The starting design is a nanobody that sits against a DNA-binding MarR family transcriptional regulator from Novosphingobium, holding it mainly through CDR2 and CDR3. All structures and effects here are predictions, with no measured binding data behind them.

Target: MASDAAPPATIEALEAQLSYLINRLASHGQSRLGAMLKQSGASLIVLRTLSVLHIEGGLTINEIAERTFSEQSKASRTIDSMVAAGLVERHTPDNDLRRREVVLTQAGRKLLLDCWPQMELFNALVCKGISEEDLATTRRVLMAMTANLRP

Starting nanobody: QVQLVESGGGLVQAGDSLRLSCAASGRTNINGAMGWFRQALGKEREFVAVIRLRYGTTYYTDSVKGRFTISRDNAKNTVYLQMNSLKPEDTAVYYCARFLGGLQSRSLWGEIEAYWGQGTQVTVSS

Predicted complex (target, then binder):
């Protein structure tokens, strides 16, 4: 380990770095899931948005961006297009007139439910052949790594 | 798997106040919403008020704004409806509802999957 400050000497060493593996998995996963969702017309950001609203509902753009791992400007444009498509709508709570919330419509809920079997197939594909013990460890480690990067 | 018990109904005179309570038991969580609907004799059930449990944001039907206040006590899994300046038009059976998912558009609140209480009668005499 005398040259730990130096770049990897081989492609194999570069590709074995955990940050490299995580980014590669994310890239392949987004590509594969996008292809699986193509016939439904939903993009990954739309599906994530519908999922978060299904669970928590009545979220601001800022809260949606946080939950979907997207920048606020992208979340805002996505919500604008989803409103235009009738998938979500904006509400203002009676006890906080500054809060602009986004909620699911019937069409948004239907699109989420129509896409969910493909999400289950994707998750099964990713986890194929991996023991429950290894999956439990992986979840724990990924959550710890994510926590280390929070501001 | 969630049970809801309403209490606090009764007979009062116009101008009086009442406070309804709804205690939730069984498998509950902080996500989603709880609220109140009412059904007057011979009429359809109508939305009254809803509160989001995690965030505390509230929504009311227009006819009760300024008179009714919904609140929650998450530690007790209980929501309350404080009803002030009661009118004969408020006479109804009041039902507590627990919505399983996040808050959806208002047009769906009576149609989505929810747990309902058995109702408590509120009667306001003139």
């Amino acid at each position: 380990m005398a040259s730990d400050a130096a770049p990897p000497a081989t492609i194999e060493a570069l590709e074995a770095q955990l940050s490299y593996l995580i980014n590669r998995l994310a890239s392949h996963g987004q590509s594969r899931l996008g292809a699986m969702l193509k016939q439904s017309g939903a993009s990954l950001i739309v599906l994530r948005t519908l999922s978060v609203l299904h669970i928590e509902g009545g979220l601001t753009i800022n809260e949606i961006a946080e939950r979907t791992f997207s920048e606020q400007s992208k979340a805002s444009r996505t919500i604008d297009s989803m409103v235009a498509a009738g998938l979500v709508e904006r509400h203002t709570p009676d006890n906080d007139l500054r809060r602009r919330e986004v909620v699911l419509t019937q069409a948004g809920r239907k699109l989420l439910l129509d896409c969910w079997p493909q999400m289950e197939l994707f998750n099964a594909l990713v986890c194929k052949g991996i023991s429950e013990e290894d999956l439990a460890t992986t979840r724990r480690v990924l959550m710890a790594m994510t926590a280390n990067l929070r501001p | 798997q969630v049970q809801l018990v309403e209490s606090g109904g009764g007979l009062v005179q116009a101008g009086d106040s009442l406070r309804l309570s709804c205690a939730a038991s069984g498998r509950t969580n902080i996500n989603g919403a709880m609220g109140w609907f009412r059904q007057a004799l011979g009429k359809e059930r109508e939305f009254v008020a809803v509160i989001r449990l995690r965030y505390g944001t509230t929504y009311y039907t227009d006819s009760v704004k300024g008179r009714f206040t919904i609140s929650r006590d998450n530690a007790k899994n209980t929501v309350y409806l404080q009803m002030n300046s009661l009118k004969p038009e408020d006479t109804a059976v009041y039902y507590c509802a627990r919505f399983l998912g996040g808050l959806q558009s208002r047009s769906l609140w009576g149609e989505i999957e929810a747990y309902w209480g058995q109702g408590t009668q509120v009667t306001v005499s003139s």

Numbering runs sequentially along each chain rather than by an antibody scheme. In CDR2, Arg52 forms a salt bridge with target Glu101, Tyr59 hydrogen-bonds to the same glutamate, and Thr58 pairs backbones with target Asp94. Framework Tyr60 and Lys65 also hold that aspartate. CDR3 stretches from target His54 to target Gln106. Each variant is built on, and compared with, the best design so far, called the baseline.

Swapping Leu103 to Pro in CDR3 is predicted to be deleterious. The leucine rests against target Val103, whereas the variant cannot be placed reliably. Proline probably shortens that hydrophobic reach and constrains the loop.

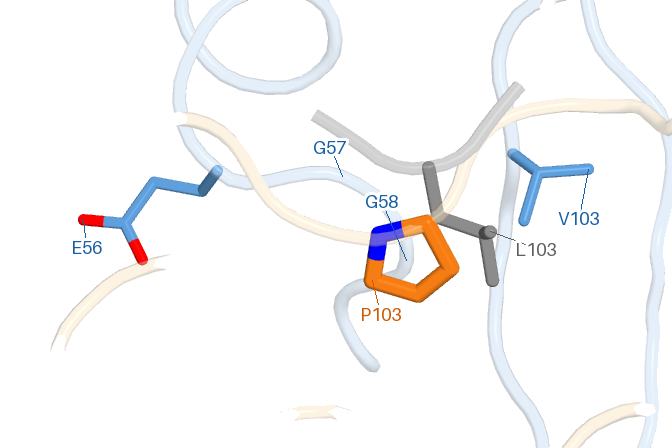
Leu103 to Pro near target Gly57, Gly58 and Val103, with the old side chain gray, the new one orange and target residues blue. In every panel, a dashed line is a polar contact in that particular model; the text goes by what most predictions agree on, which may be fewer bonds.

With Arg106 to Pro, also in CDR3, predicted affinity increases. The arginine only grazes target Glu89 and His91, while proline settles against His91. Ser105 loses its packing with target Glu89, but CDR2 gains contacts with target Thr92, Asn95 and Glu101. Here a rigid ring may steady a useful loop shape. This variant becomes the baseline.

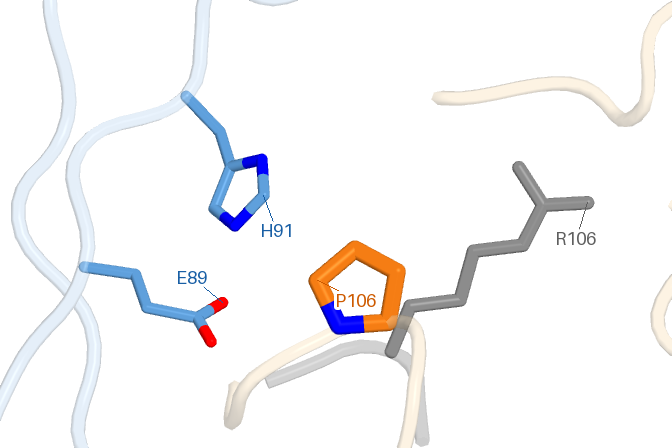
Arg106 to Pro beside target Glu89 and His91.

Combining Leu100 to Pro, Leu103 to Pro and Gln104 to Tyr in CDR3 is predicted to weaken binding. Position 100 makes no lasting contact either way. Tyr104 improves on glutamine's glancing contacts, hydrogen-bonding to the target His54 backbone and meeting target Leu104. However, Pro103 merely brushes target Val103, and binder Glu113 loses a salt bridge to target Arg109. Pro103 is a suspect, having fared poorly alone.

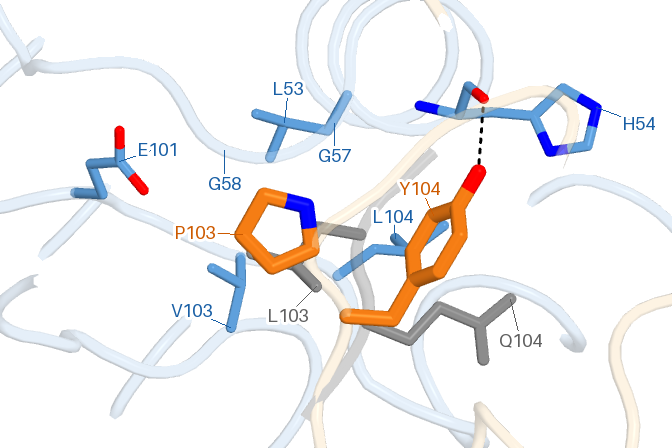
Leu103 to Pro and Gln104 to Tyr near target His54, Val103 and Leu104.

A variant with Gly102 to Glu, Ser105 to Ile and Leu108 to Ile is predicted to bind far worse. In the baseline, these CDR3 residues pair backbones with target His54, hydrogen-bond to target Glu89 and Leu104, and cover target Thr105 and Gln106. No convincing arrangement survives. Crowding where glycine and serine sat is plausible, though the swaps cannot be separated.

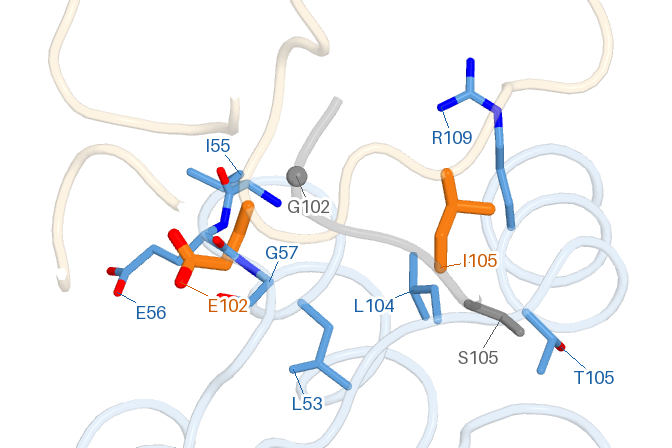
Gly102 to Glu and Ser105 to Ile, overlaid on the baseline pose near target Ile55, Glu56 and Leu104.

Together, Tyr55 to Arg in CDR2 and Leu103 to Tyr in CDR3 are predicted to be beneficial. Arg55 trades tyrosine's contacts with target Glu56, Leu59 and Arg67 for a salt bridge to target Glu63, despite the nearby positive charges of target Arg67 and Arg99. Tyr103 leaves target Val103 to lie against target Leu104 and Arg109. Charge pairing, the broader ring or both may outweigh Arg52's lost hydrogen bonds to the target backbone. The baseline takes both swaps.

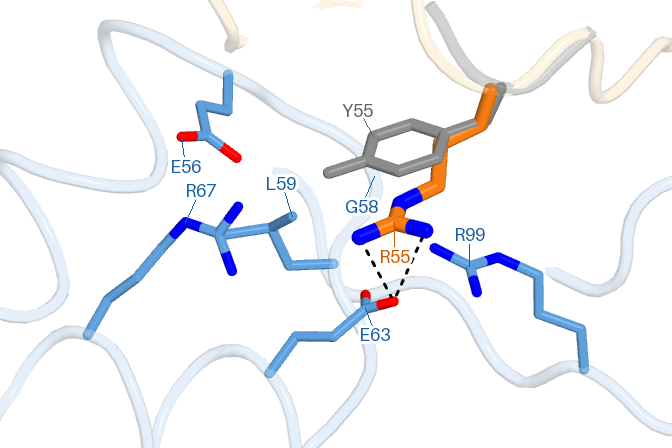
Tyr55 to Arg among target Glu56, Glu63, Arg67 and Arg99.

Predicted affinity decreases sharply with Tyr59 to Phe in CDR2 and Ser107 to Ala in CDR3. Each removes a hydroxyl that hydrogen-bonds to a target glutamate, Glu101 for tyrosine and Glu89 for serine. The binding geometry becomes uncertain even though the ring remains, suggesting that at least one hydroxyl matters.

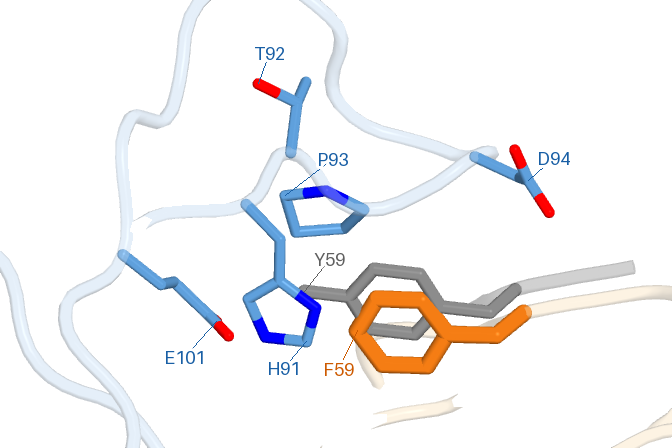
Tyr59 to Phe near target His91, Pro93 and Glu101.

Pairing Tyr59 to Lys with Tyr103 to Asp is predicted to be strongly deleterious. One ring lies along target His91, Thr92 and Pro93, the other against target Leu104 and Arg109, and without them no dependable pose emerges. The new charges might suit target Glu101 and Arg109, but apparently cannot replace the aromatic surface.

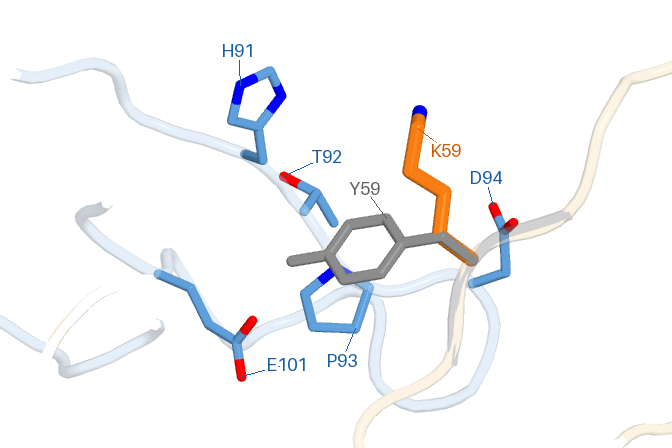
Tyr59 to Lys, overlaid on the baseline pose near target His91, Pro93 and Glu101.

With Gly102 to Phe and Pro106 to Val, the nanobody is predicted to bind much more weakly. Glycine's backbone bond to target His54 and proline's fit against target His91 give way to an unresolved interface. Phenylalanine may be too bulky for so close an approach, or valine may relax the loop.

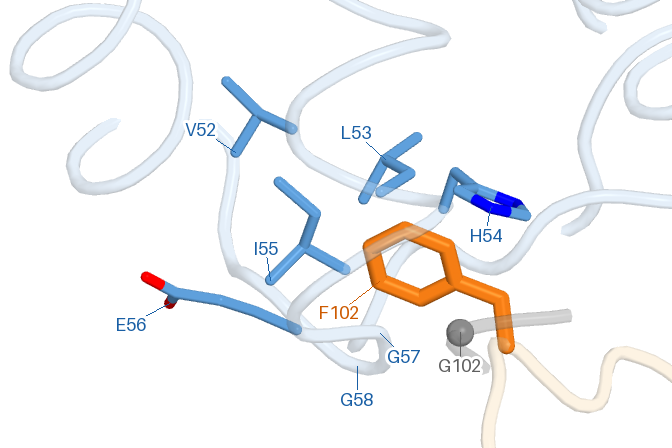
Gly102 to Phe, overlaid on the baseline pose near target His54, Ile55 and Glu56.

Leu108 to Asn in CDR3 is predicted to be neutral. Leucine touches target Thr105, while asparagine finds no regular partner, and Ser105 loses a hydrogen bond to target His91. These contacts seem dispensable, but the baseline stays as it is.

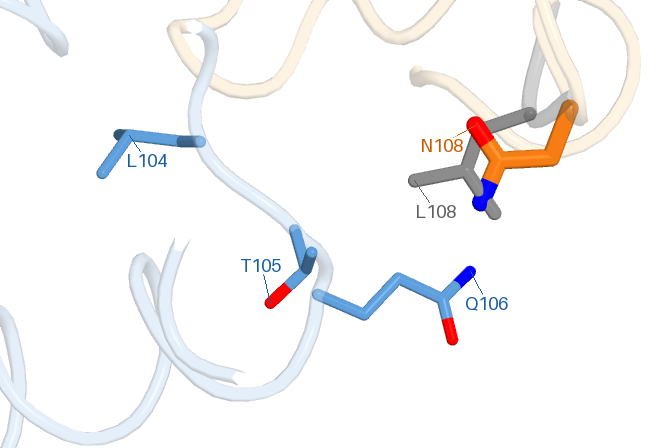
Leu108 to Asn near target Leu104, Thr105 and Gln106.

For Arg55 to Gln with Tyr103 to Glu, predicted affinity decreases steeply. The swaps remove the charge that pairs with target Glu63 and the ring that covers target Leu104 and Arg109, leaving the complex poorly defined. Either loss could be responsible.

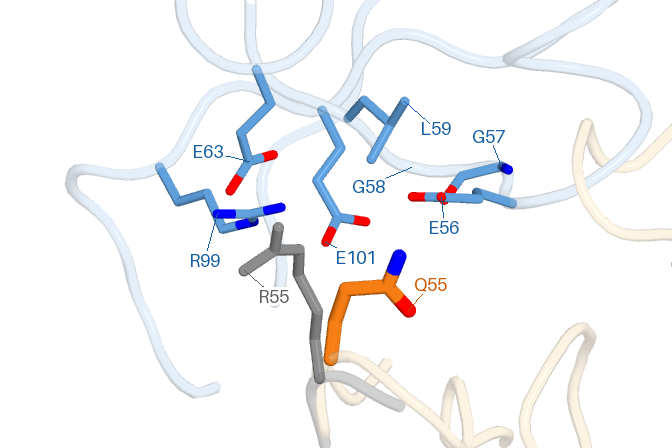
Arg55 to Gln, overlaid on the baseline pose near target Glu56, Glu63 and Arg99.

Ile112 to Phe in CDR3 leaves predicted affinity about unchanged. Unlike isoleucine, the ring reaches target Gln106. Tyr103 also gains contact with target His54, while Ser105 loses its bond to target His91. The added contacts bring no clear gain, and the baseline keeps isoleucine.

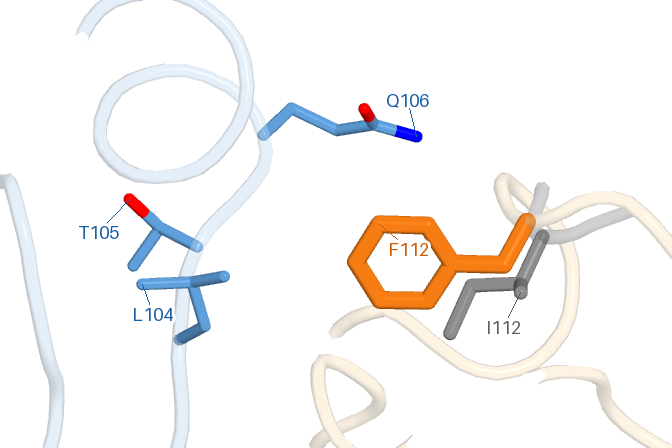
Ile112 to Phe near target Leu104, Thr105 and Gln106.

In CDR2, Arg52 to Phe with Thr58 to Val is predicted to bind worse. Phe52 touches target Gly57 instead of Gly58 and cannot form the salt bridge to target Glu101. Val58 keeps the backbone bonds to target Asp94 and Asn95 but lacks threonine's side-chain bond to Asn95. The salt bridge looks like the larger loss, although neither swap is tested alone.

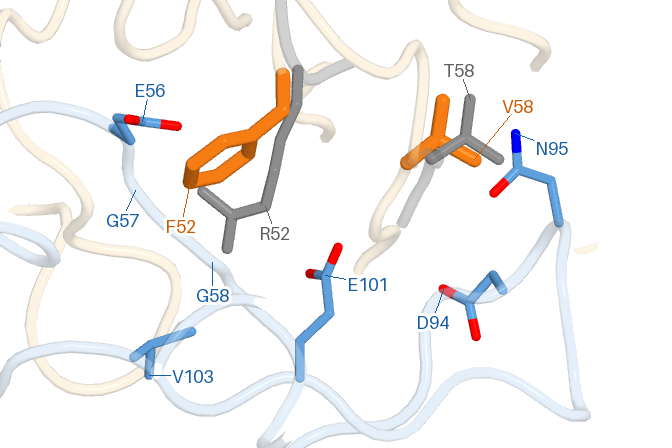
Arg52 to Phe and Thr58 to Val near target Gly57, Asp94, Asn95 and Glu101.

Tyr59 to Pro is predicted to be highly deleterious. Proline offers neither the broad ring along target His91 to Pro93 nor the hydroxyl for target Glu101, and the nanobody has no trustworthy placement. This single swap points to Tyr59 as an anchor, though proline may also distort the backbone.

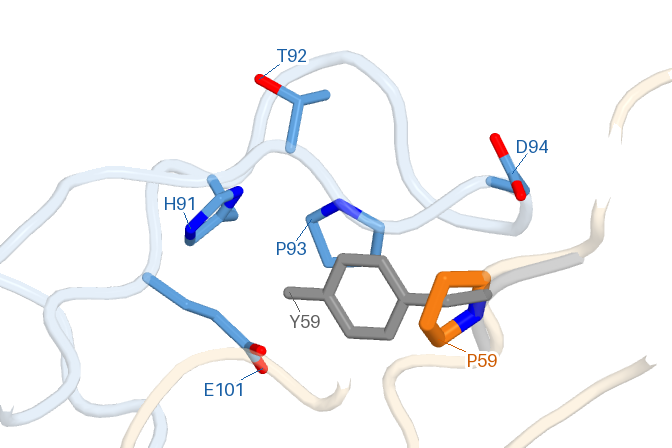
Tyr59 to Pro, overlaid on the baseline pose near target His91, Pro93 and Glu101.

Thr57 to Asn in CDR2 plus Gln104 to Thr in CDR3 lowers predicted affinity. Asn57 stays against target Pro93 but loses threonine's packing and hydrogen bond with target Glu101, and Tyr59 slips off target His91. Position 104 gives up only a faint contact with target Val103, so the CDR2 swap is the likelier cause.

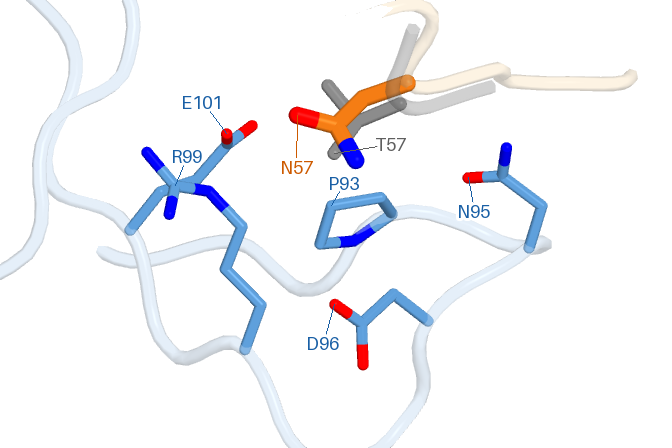
Thr57 to Asn near target Pro93 and Glu101.

A variant carrying Thr58 to Ile, Gln104 to Trp and Ile112 to Phe is predicted to bind more tightly. Ile58 drops the side-chain bond to target Asn95 but keeps the backbone bonds and packing. Trp104, like glutamine, only skims target Val103, while Phe112 spreads across target Thr105, Gln106 and Arg109. Elsewhere, Arg54 gains a salt bridge to target Glu56 and Tyr103 a hydrogen bond to target His54, although Ser105 loses one to target Glu89. Phe112 alone is predicted to be neutral, so the gain seems to need at least one of the other swaps. All three enter the baseline.

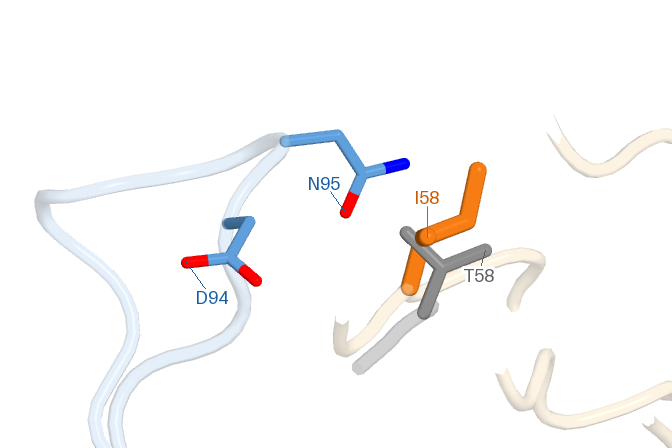
Thr58 to Ile beside target Asp94 and Asn95.

Thr57 to Ser is predicted to bind about as well as the baseline. Serine loses some packing against target Glu101 but keeps the hydrogen bond and the contact with target Pro93. Set beside the asparagine variant, this suggests that a short hydroxyl side chain is enough. The baseline retains threonine.

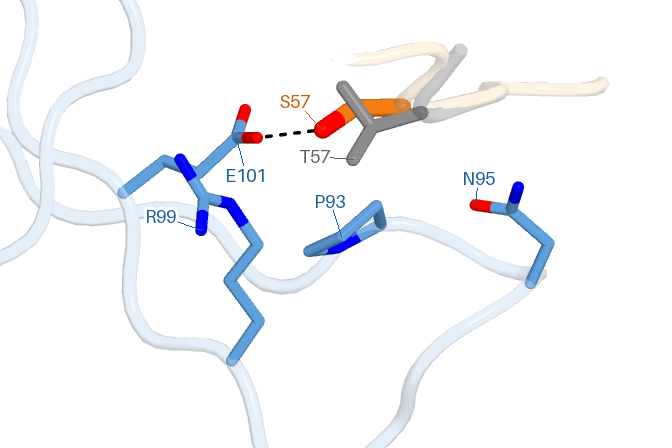
Thr57 to Ser near target Pro93 and Glu101.

The best design overall carries Tyr55 to Arg, Thr58 to Ile, Leu103 to Tyr, Gln104 to Trp, Arg106 to Pro and Ile112 to Phe. It is predicted to bind far better than the start, with a confidently modelled interface.

Final nanobody: QVQLVESGGGLVQAGDSLRLSCAASGRTNINGAMGWFRQALGKEREFVAVIRLRRGTIYYTDSVKGRFTISRDNAKNTVYLQMNSLKPEDTAVYYCARFLGGYWSPSLWGEFEAYWGQGTQVTVSS

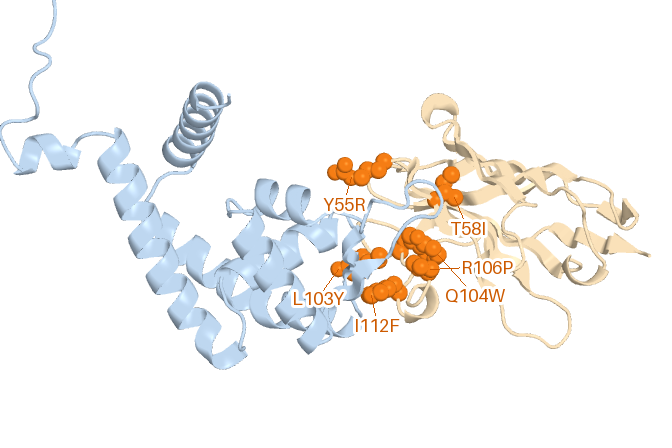
The final complex, with the target pale blue, the nanobody pale orange and side chains that differ from the start as orange spheres.

Against this target, the predictions favor a CDR2 that surrounds target Glu101 with Arg52, a small hydroxyl residue at 57 and Tyr59, whose ring also covers target His91 to Pro93. Arginines at 54 and 55 complement target Glu56 and Glu63. Position 58 holds target Asp94 and Asn95 largely through its backbone and accepts a branched hydrophobic side chain, supported by Tyr60 and Lys65.

In CDR3, they favor Gly102 close to target His54, tyrosine at 103 over target Leu104 and Arg109, Pro106 against target His91, and Ser107 bonded to target Glu89. Trp104 and Phe112 are supported only in combination with Ile58, and position 108 tolerates asparagine. The clearest things to avoid are prolines at 59 and 103. Other replacements of Tyr59, acidic residues at 103, larger residues at 102 and loss of Arg52's charge are also disfavored, though that evidence comes from variants with several swaps.